# Side-chain substitutions in a nanobody against a MoaD/ThiS family protein

The target is a MoaD/ThiS family protein from Erythrobacteraceae.

Target sequence: MSVKVLFLGRLSAMVAPERDYPAPLNWQYLLDSLPEEARALVAGEKVRVALDGALLADKTSLIAQNGAEVALLPPVSGG

Starting nanobody, numbered sequentially along the chain: EVQLQASGGGFVQPGGSLRLSCAASGATFSPYFMGWFRQAPGKEREFVSAIVWRGRERHYYADSVKGRFTISRDNSKNTVYLQMNSLRAEDTATYYCAWLYEEDEDSELEYWGQGTQVTVSS

This is the structural model for those sequences.
């Protein structure tokens, strides 16, 4: 049982291009798994999270089931 | 330097279609992300769609547009497209494109185009 997480942009260098996680994957588990620098950036409002190609309005509510793909999109200052 | 020009907006009836283009000029850079955002008067700018290419090309959509909008890229040109079908009044906004370029592990360059107006009138 696994969830694939993609780390895009500079997040890839801070963590890895991608990782597999046990399913189900929730926000806190994902956040706790990251090196401190990456965790701070990902927790901030600039990093957006998509689940199976759909952007989450509230990334802290992330729950990904087996076979899902989660993407951490690079920060963009607009919006 | 780098400029992004968003074009293709206009007036359309509900249920209609428009195709937006975002063309980049003025740089020799290798982007990895281009995204569409929109802003209606008095509202915050919101994410619409993005295309990412790092190995496999991936497409992302806000829930409100998924199934109606399609993002694509022309590999032979620095141009990203947004095909907008089944347009609704709530899609009325100025649409902006943004381009991110990763220069090294700690720096990213962010470029924004001029907006193009989309008006869906009932």
């Amino acid at each position: 049982m696994s969830v694939k997480v993609l780390f895009l942009g500079r997040l890839s260098a801070m963590v890895a291009p991608e990782r597999d996680y046990p399913a189900p994957l929730n926000w806190q588990y994902l956040l706790d798994s990251l090196p401190e620098e990456a965790r701070a950036l990902v927790a901030g409002e600039k990093v957006r999270v998509a689940l199976d190609g759909a952007l989450l309005a509230d990334k802290t509510s992330l729950i990904a089931q087996n076979g899902a793909e989660v993407a951490l999109l690079p920060p963009v200052s607009g919006g | 330097e780098v400029q992004l020009q968003a074009s293709g907006g206009g007036f359309v009836q509900p249920g209609g279609s428009l195709r937006l283009s975002c063309a980049a000029s003025g740089a020799t850079f290798s982007p990895y992300f281009m995204g569409w955002f929109r802003q209606a008067p008095g509202k915050e700018r919101e994410f619409v769609s993005a295309i990412v290419w790092r190995g496999r090309e991936r497409h992302y959509y806000a829930d409100s547009v998924k199934g109606r909008f399609t993002i694509s890229r022309d590999n032979s040109k620095n141009t990203v497209y947004l095909q907008m079908n089944s347009l609704r009044a709530e899609d009325t906004a100025t649409y902006y494109c943004a381009w991110l370029y990763e220069e090294d592990e700690d720096s990213e360059l962010e470029y924004w185009g001029q907006g193009t107006q989309v008006t869906v009138s009932s």

Nothing here was measured in a lab: the structures are computed, and every effect is judged from those predictions.

## E108K

Binder Glu108, in CDR3, only grazes target Gly9, Arg10, Pro74 and Pro75. What is reversing its charge with E108K likely to do to binding?

Likely nothing, so the starting nanobody remains the working design, the one on which the next substitution is made. Lys108 just brushes target Arg10. Placing a positive charge near an arginine might seem costly, but these flexible side chains meet so lightly that charge appears to matter little.

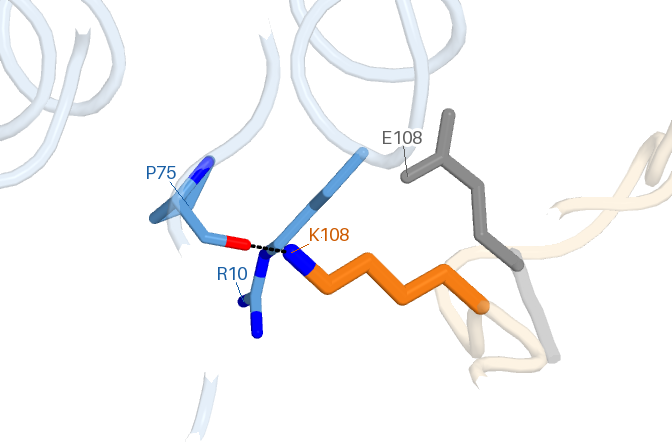
E108K near target Arg10 and Pro75, with the old binder laid onto the new pose, the old side chain in gray, the new one in orange and target residues in blue. Here and below, any dashes link polar atoms that lie close in one sampled model; the text follows the consensus of the predictions, so the two can differ.

## R58W

In CDR2, binder Arg58 rests against target Leu6 and forms a salt bridge with target Glu69, both on strands. Does R58W cost us anything in predicted binding?

There is no real cost in the model, but no gain either, and Arg58 stays. Trp58 lies against both Leu6 and Glu69. Elsewhere, binder Arg56 loses its own salt bridge to Glu69, while binder Phe37 picks up target Gly79. The broad indole ring may cover enough surface to make up for the lost charge pairing.

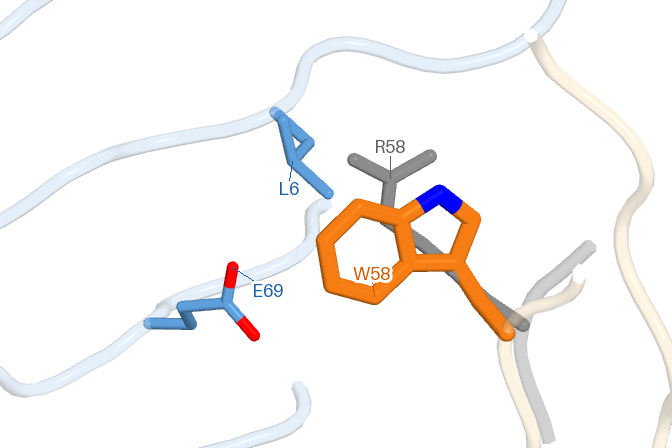
R58W beside target Leu6 and Glu69.

## L100R

Binder Leu100, in CDR3, makes a nonpolar contact with Val76 in the target's C-terminal tail. Could you tell me whether L100R is expected to lose or gain affinity relative to the working design?

It is expected to lose affinity, so Leu100 is kept. Arg100 donates a hydrogen bond to the backbone of target Pro75, but the Val76 contact goes, as does the contact between binder Arg54 and target Pro17. The new bond probably cannot repay the cost of bringing a charge into a greasy patch.

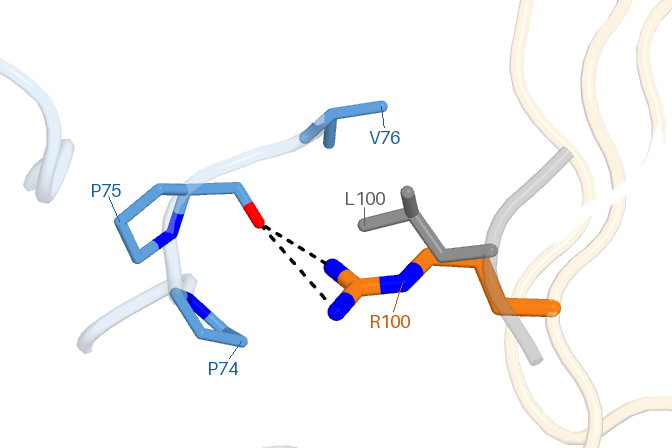
L100R with target Pro74, Pro75 and Val76.

## E110I

Binder Glu110, also in CDR3, lies along target Val76 and Ser77. It hydrogen-bonds to the Ser77 side chain and to the backbone of Ser77 and Gly78. Does E110I gain or lose affinity in the model?

It loses predicted affinity and is set aside. The model cannot place this variant reliably, so there are no new contacts to read. Isoleucine has no side-chain atoms that accept hydrogen bonds, which suggests that the glutamate's polar hold on the tail is worth more than extra nonpolar surface.

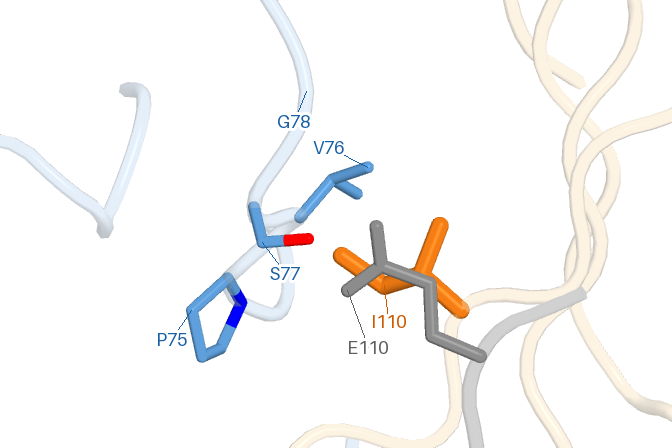
E110I laid onto the earlier design's pose, next to target Pro75, Val76, Ser77 and Gly78.

## F33D

The ring of binder Phe33, in CDR1, sits against target Val76. Would the F33D variant bind more weakly than the working design, or more strongly?

More weakly, the prediction says, and Phe33 remains. No dependable binding arrangement emerges. Aspartate is short, charged and costly to strip of water, so it is probably a poor partner for the valine that the ring covers.

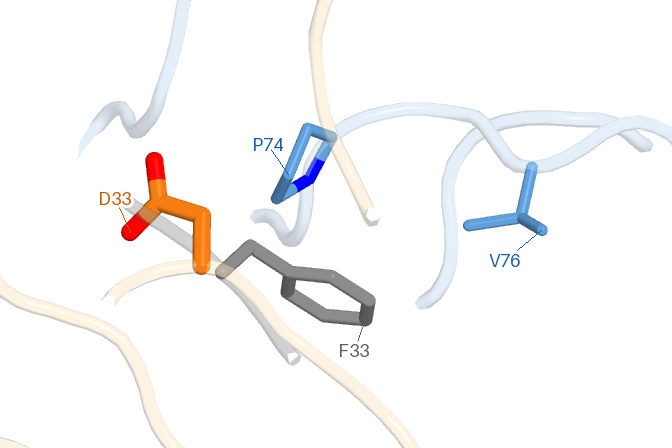
F33D laid onto the earlier design's pose, near target Pro74 and Val76.

## R58K

This step returns to binder Arg58, with its contact to target Leu6 and its salt bridge to target Glu69. What is R58K, which keeps the positive charge, likely to do to binding?

Likely diminish it, and by a lot, so the substitution is dropped. The modelled complex becomes uncertain. Since neutral tryptophan is tolerated here and lysine is not, charge alone is apparently insufficient. Arginine and tryptophan both carry a broad, flat group, which may be what the surface over Leu6 and Glu69 needs.

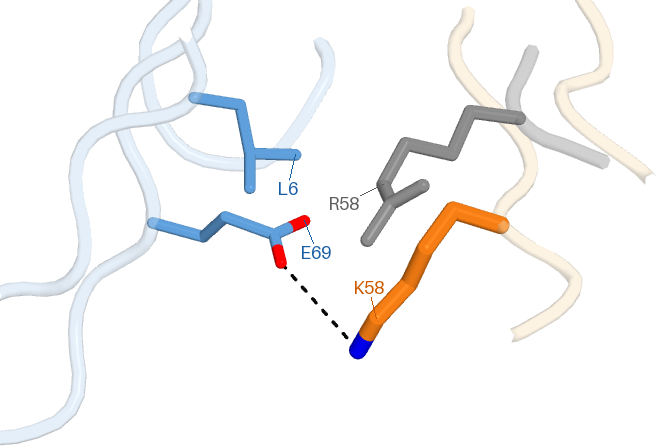
R58K beside target Leu6 and Glu69.

## E102L

Binder Glu102, in CDR3, touches target Gly9, a loop residue just before Arg10. Does E102L cost us anything in binding?

No, it is predicted to gain binding, and the variant becomes the working design. Leu102 itself has no consistent contact with the target. Binder Tyr60 now reaches target Leu8, while binder Arg56 gives up its salt bridge to target Glu69. The benefit may be indirect, perhaps from removing a charge near the interface or letting CDR3 settle differently, but the contacts do not establish a cause.

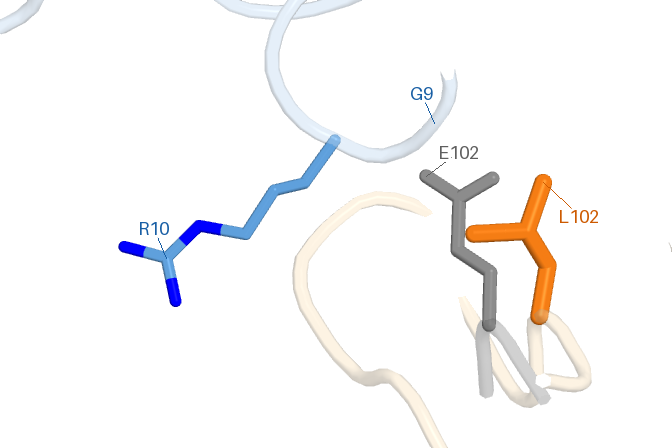
E102L near target Gly9 and Arg10.

## E105P

Further along CDR3, binder Glu105 has only a glancing contact with target Ala13. Can you say whether E105P should lose or gain affinity relative to the working design, which now carries Leu102?

It is predicted to lose a great deal, and Glu105 stays. The model finds no placement it can trust. So faint a contact does not explain so large a loss. Proline restricts the backbone, but it is just as possible that the loop depends on something the glutamate provides.

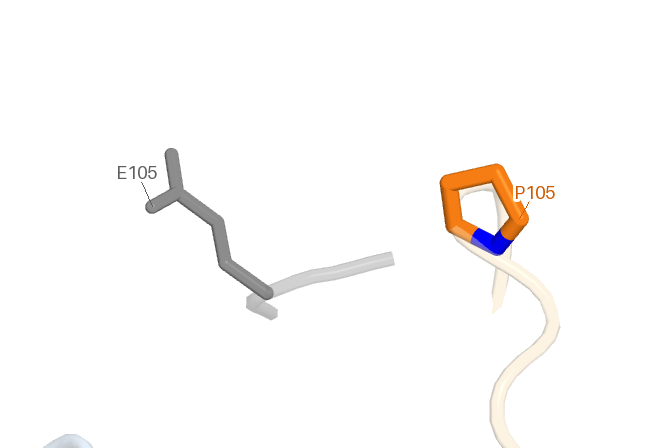
E105P laid onto the earlier design's pose, with no target residue close enough to be drawn.

## R54I

In the working design, binder Arg54 of CDR2 hydrogen-bonds to the backbone of target Phe7 and Pro17 and leans on target Leu8 and Pro17. Does R54I gain or lose affinity for the target?

It loses computed affinity by a wide margin and is not kept. Ile54 nestles against target Leu6 and Leu8, and binder Arg56 regains its salt bridge to target Glu69, but binder Tyr60 loses Leu8. The missing hydrogen bonds need not be the cause. A branched, nonpolar side chain pressing on these leucines may disturb how CDR2 and its neighbors sit.

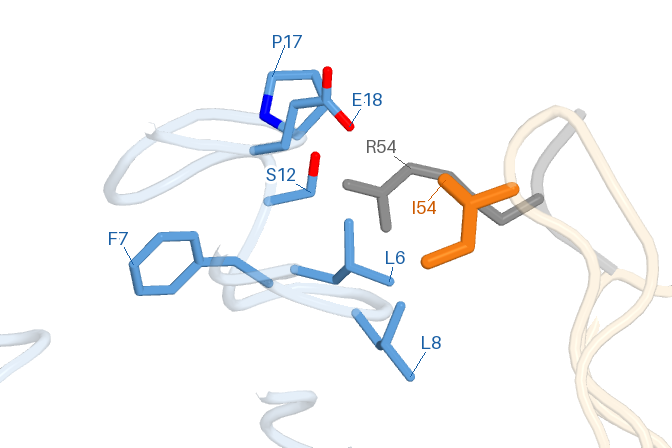
R54I with target Leu6, Phe7, Leu8, Ser12, Pro17 and Glu18.

## V52L

Binder Val52, in CDR2, meets the strand residue Leu8 of the target. Would the slightly larger side chain of V52L make binding weaker or stronger?

Weaker, most likely, so Val52 is retained. Leu52 still touches Leu8 and extends to target Pro74. More contact does not guarantee a better fit: the space seems sized for valine, and a longer side chain may crowd it.

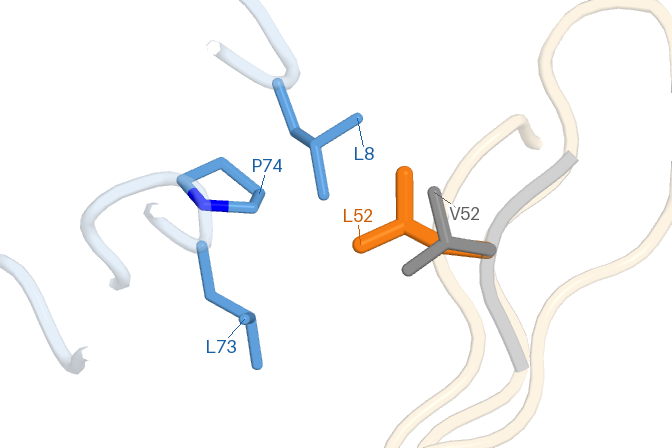
V52L among target Leu8, Leu73 and Pro74.

## E105Y

Binder Glu105, still just skimming target Ala13, is now exchanged for an aromatic residue. What is E105Y likely to do to binding?

Likely diminish it sharply, and the working design is unchanged. The position of the nanobody is again unresolved. Tyrosine lacks proline's backbone restriction yet also fares badly, which points to the loss of glutamate itself. It may support the shape or charge balance of CDR3, though its target contact offers no explanation.

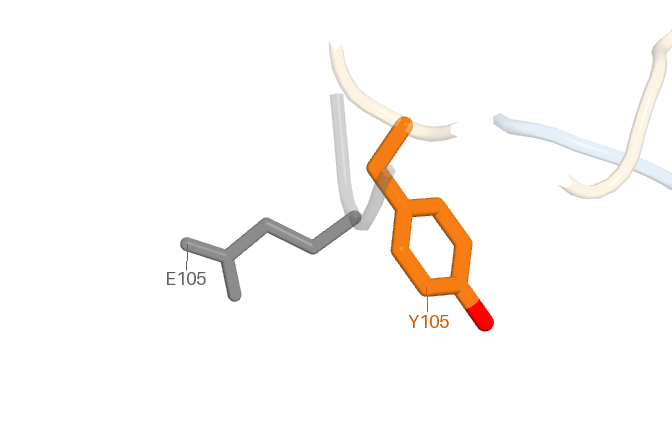
E105Y laid onto the earlier design's pose, with no target residue near enough to be shown.

## V52H

This step puts an imidazole ring where binder Val52 meets target Leu8. Does V52H cost us anything in binding?

Yes, a large loss is predicted, and valine stays. The model cannot settle on a bound arrangement. Histidine is both bulkier and more polar than valine. Together with the milder loss for leucine, this suggests a snug site that favors a small nonpolar side chain.

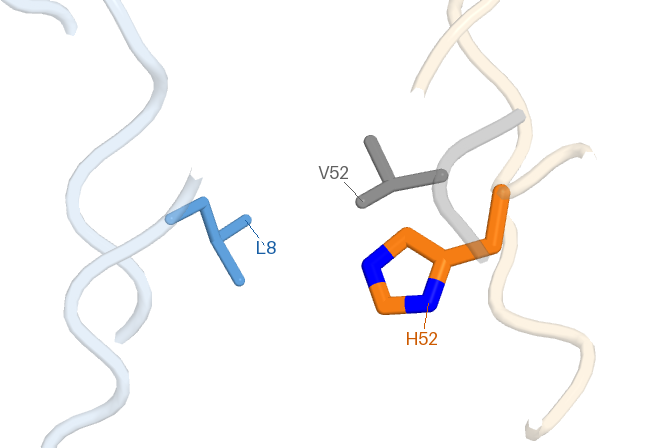
V52H laid onto the earlier design's pose, beside target Leu8.

## R54S

Binder Arg54 still bonds to the backbone of target Phe7 and Pro17 and lies against target Leu8 and Pro17. Could you tell me whether R54S is expected to lose or gain affinity relative to the working design?

It is expected to gain affinity, and Ser54 is carried forward alongside Leu102. The serine only brushes Leu8, so the arginine's hydrogen bonds appear dispensable, and no new contact accounts for the gain. Given the result with isoleucine, a plausible reading is that a small polar residue lets CDR2 sit comfortably without pushing into the target.

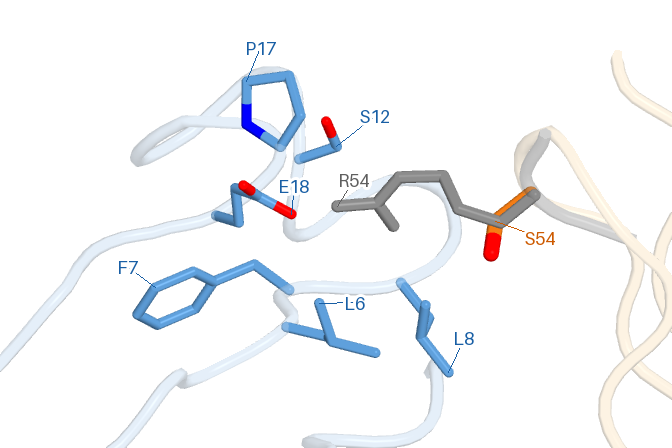
R54S with target Leu6, Phe7, Leu8, Ser12, Pro17 and Glu18.

## E108W

In the updated working design, binder Glu108 rests against Arg10, a helical residue of the target. Does E108W gain or lose affinity in the model?

It loses predicted affinity heavily and is discarded. The nanobody shifts on the target, and Trp108 lands against target Lys46 and Arg48. Binder Phe33 lets go of target Val76, binder Tyr60 leaves target Leu73, and binder Lys66 loses its hydrogen bond to the backbone of target Asp52. Lysine was tolerated here in the starting design, so the rigid bulk of the ring is a likelier cause than the missing negative charge.

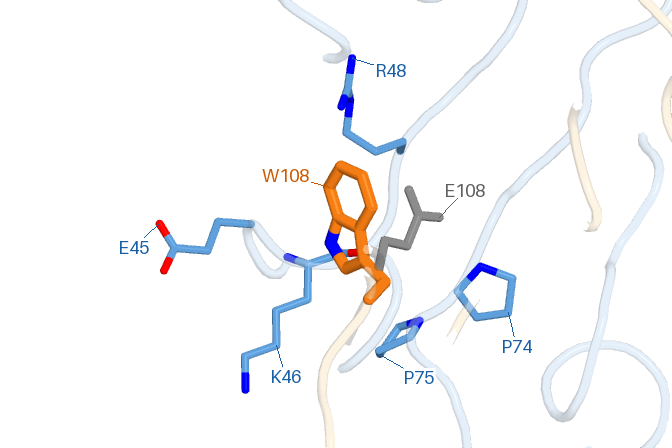
E108W with target Glu45, Lys46, Arg48, Pro74 and Pro75, the old binder laid onto the new pose.

## F33R

Binder Phe33 now covers target Pro74 as well as Val76. Would the F33R variant bind more weakly than the working design, or more strongly?

Much more weakly, most likely, so Phe33 stays. The prediction yields no trustworthy complex. Both a negative and a positive side chain have now done worse here, consistent with proline and valine needing a nonpolar partner.

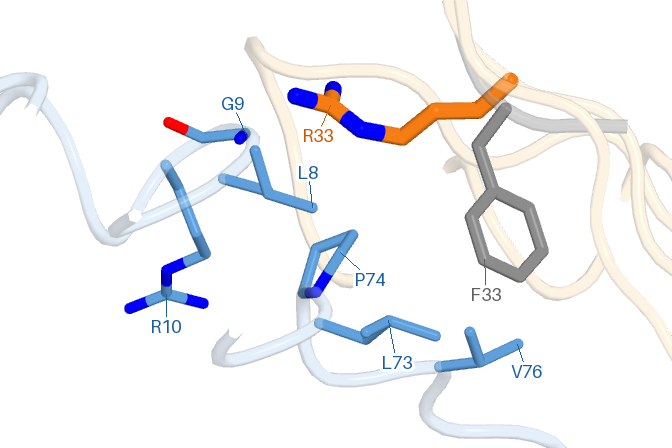
F33R laid onto the earlier design's pose, with target Leu8, Gly9, Arg10, Leu73, Pro74 and Val76.

## R58V

Binder Arg58 continues to span target Leu6 and Glu69. What is the short, nonpolar side chain of R58V likely to do to binding?

Likely diminish it greatly, and Arg58 is kept. The model is unsure where this variant sits. Valine could suit a leucine neighbor, but it cannot pair with Glu69 and probably lacks the reach and flat surface shared by arginine and tryptophan.

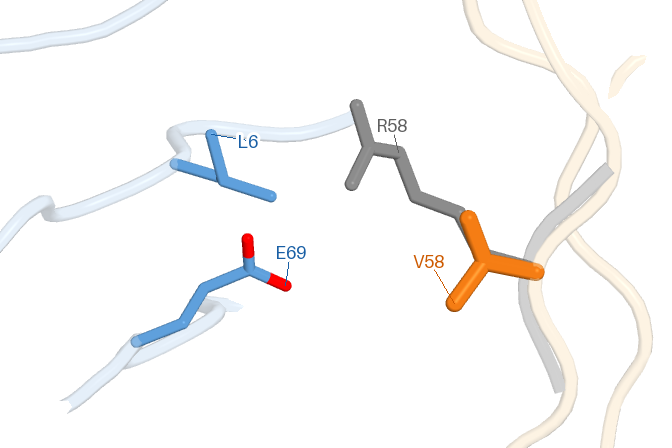
R58V laid onto the earlier design's pose, near target Leu6 and Glu69.

## What this target wants from a binder

The best design overall is R54S+E102L. It is predicted to bind far better than the starting nanobody, and its interface is modelled with confidence.

Final sequence: EVQLQASGGGFVQPGGSLRLSCAASGATFSPYFMGWFRQAPGKEREFVSAIVWSGRERHYYADSVKGRFTISRDNSKNTVYLQMNSLRAEDTATYYCAWLYLEDEDSELEYWGQGTQVTVSS

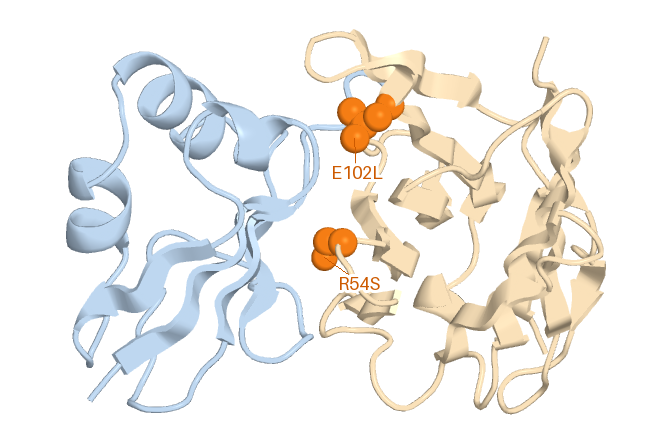
The whole final complex, with the target in pale blue, the binder in pale orange and the side chains that differ from the start as orange spheres.

The predictions favor a binder that cradles the target's tail, from Pro74 to Gly79, with nonpolar side chains and secures it with hydrogen bonds. Binder Phe33 and Leu100 supply nonpolar surface, and the charged replacements tried there do worse. Binder Glu110 supplies the hydrogen bonds to target Ser77 and Gly78.

Against the target's strands, the predictions favor a small nonpolar residue at binder position 52, facing Leu8, and a long, flat one at 58, spanning Leu6 and Glu69. Arginine or tryptophan serves at 58, whereas lysine and valine do not. Nearby, serine at binder position 54 beats both arginine and isoleucine.

Other binder residues contribute in the model but were never varied. Tyr32, Phe37 and Trp112 line the target's tail, Phe47 and Tyr60 cover its strands and the loop around Gly53, and Tyr61 and Lys66 bond to that loop's backbone.

In the rest of CDR3, the predictions favor leucine over glutamate at 102, keeping glutamate at 105, and avoiding a bulky ring at 108. They also caution against choosing side chains for added contact alone: both retained substitutions touch the target less than the residues they replace.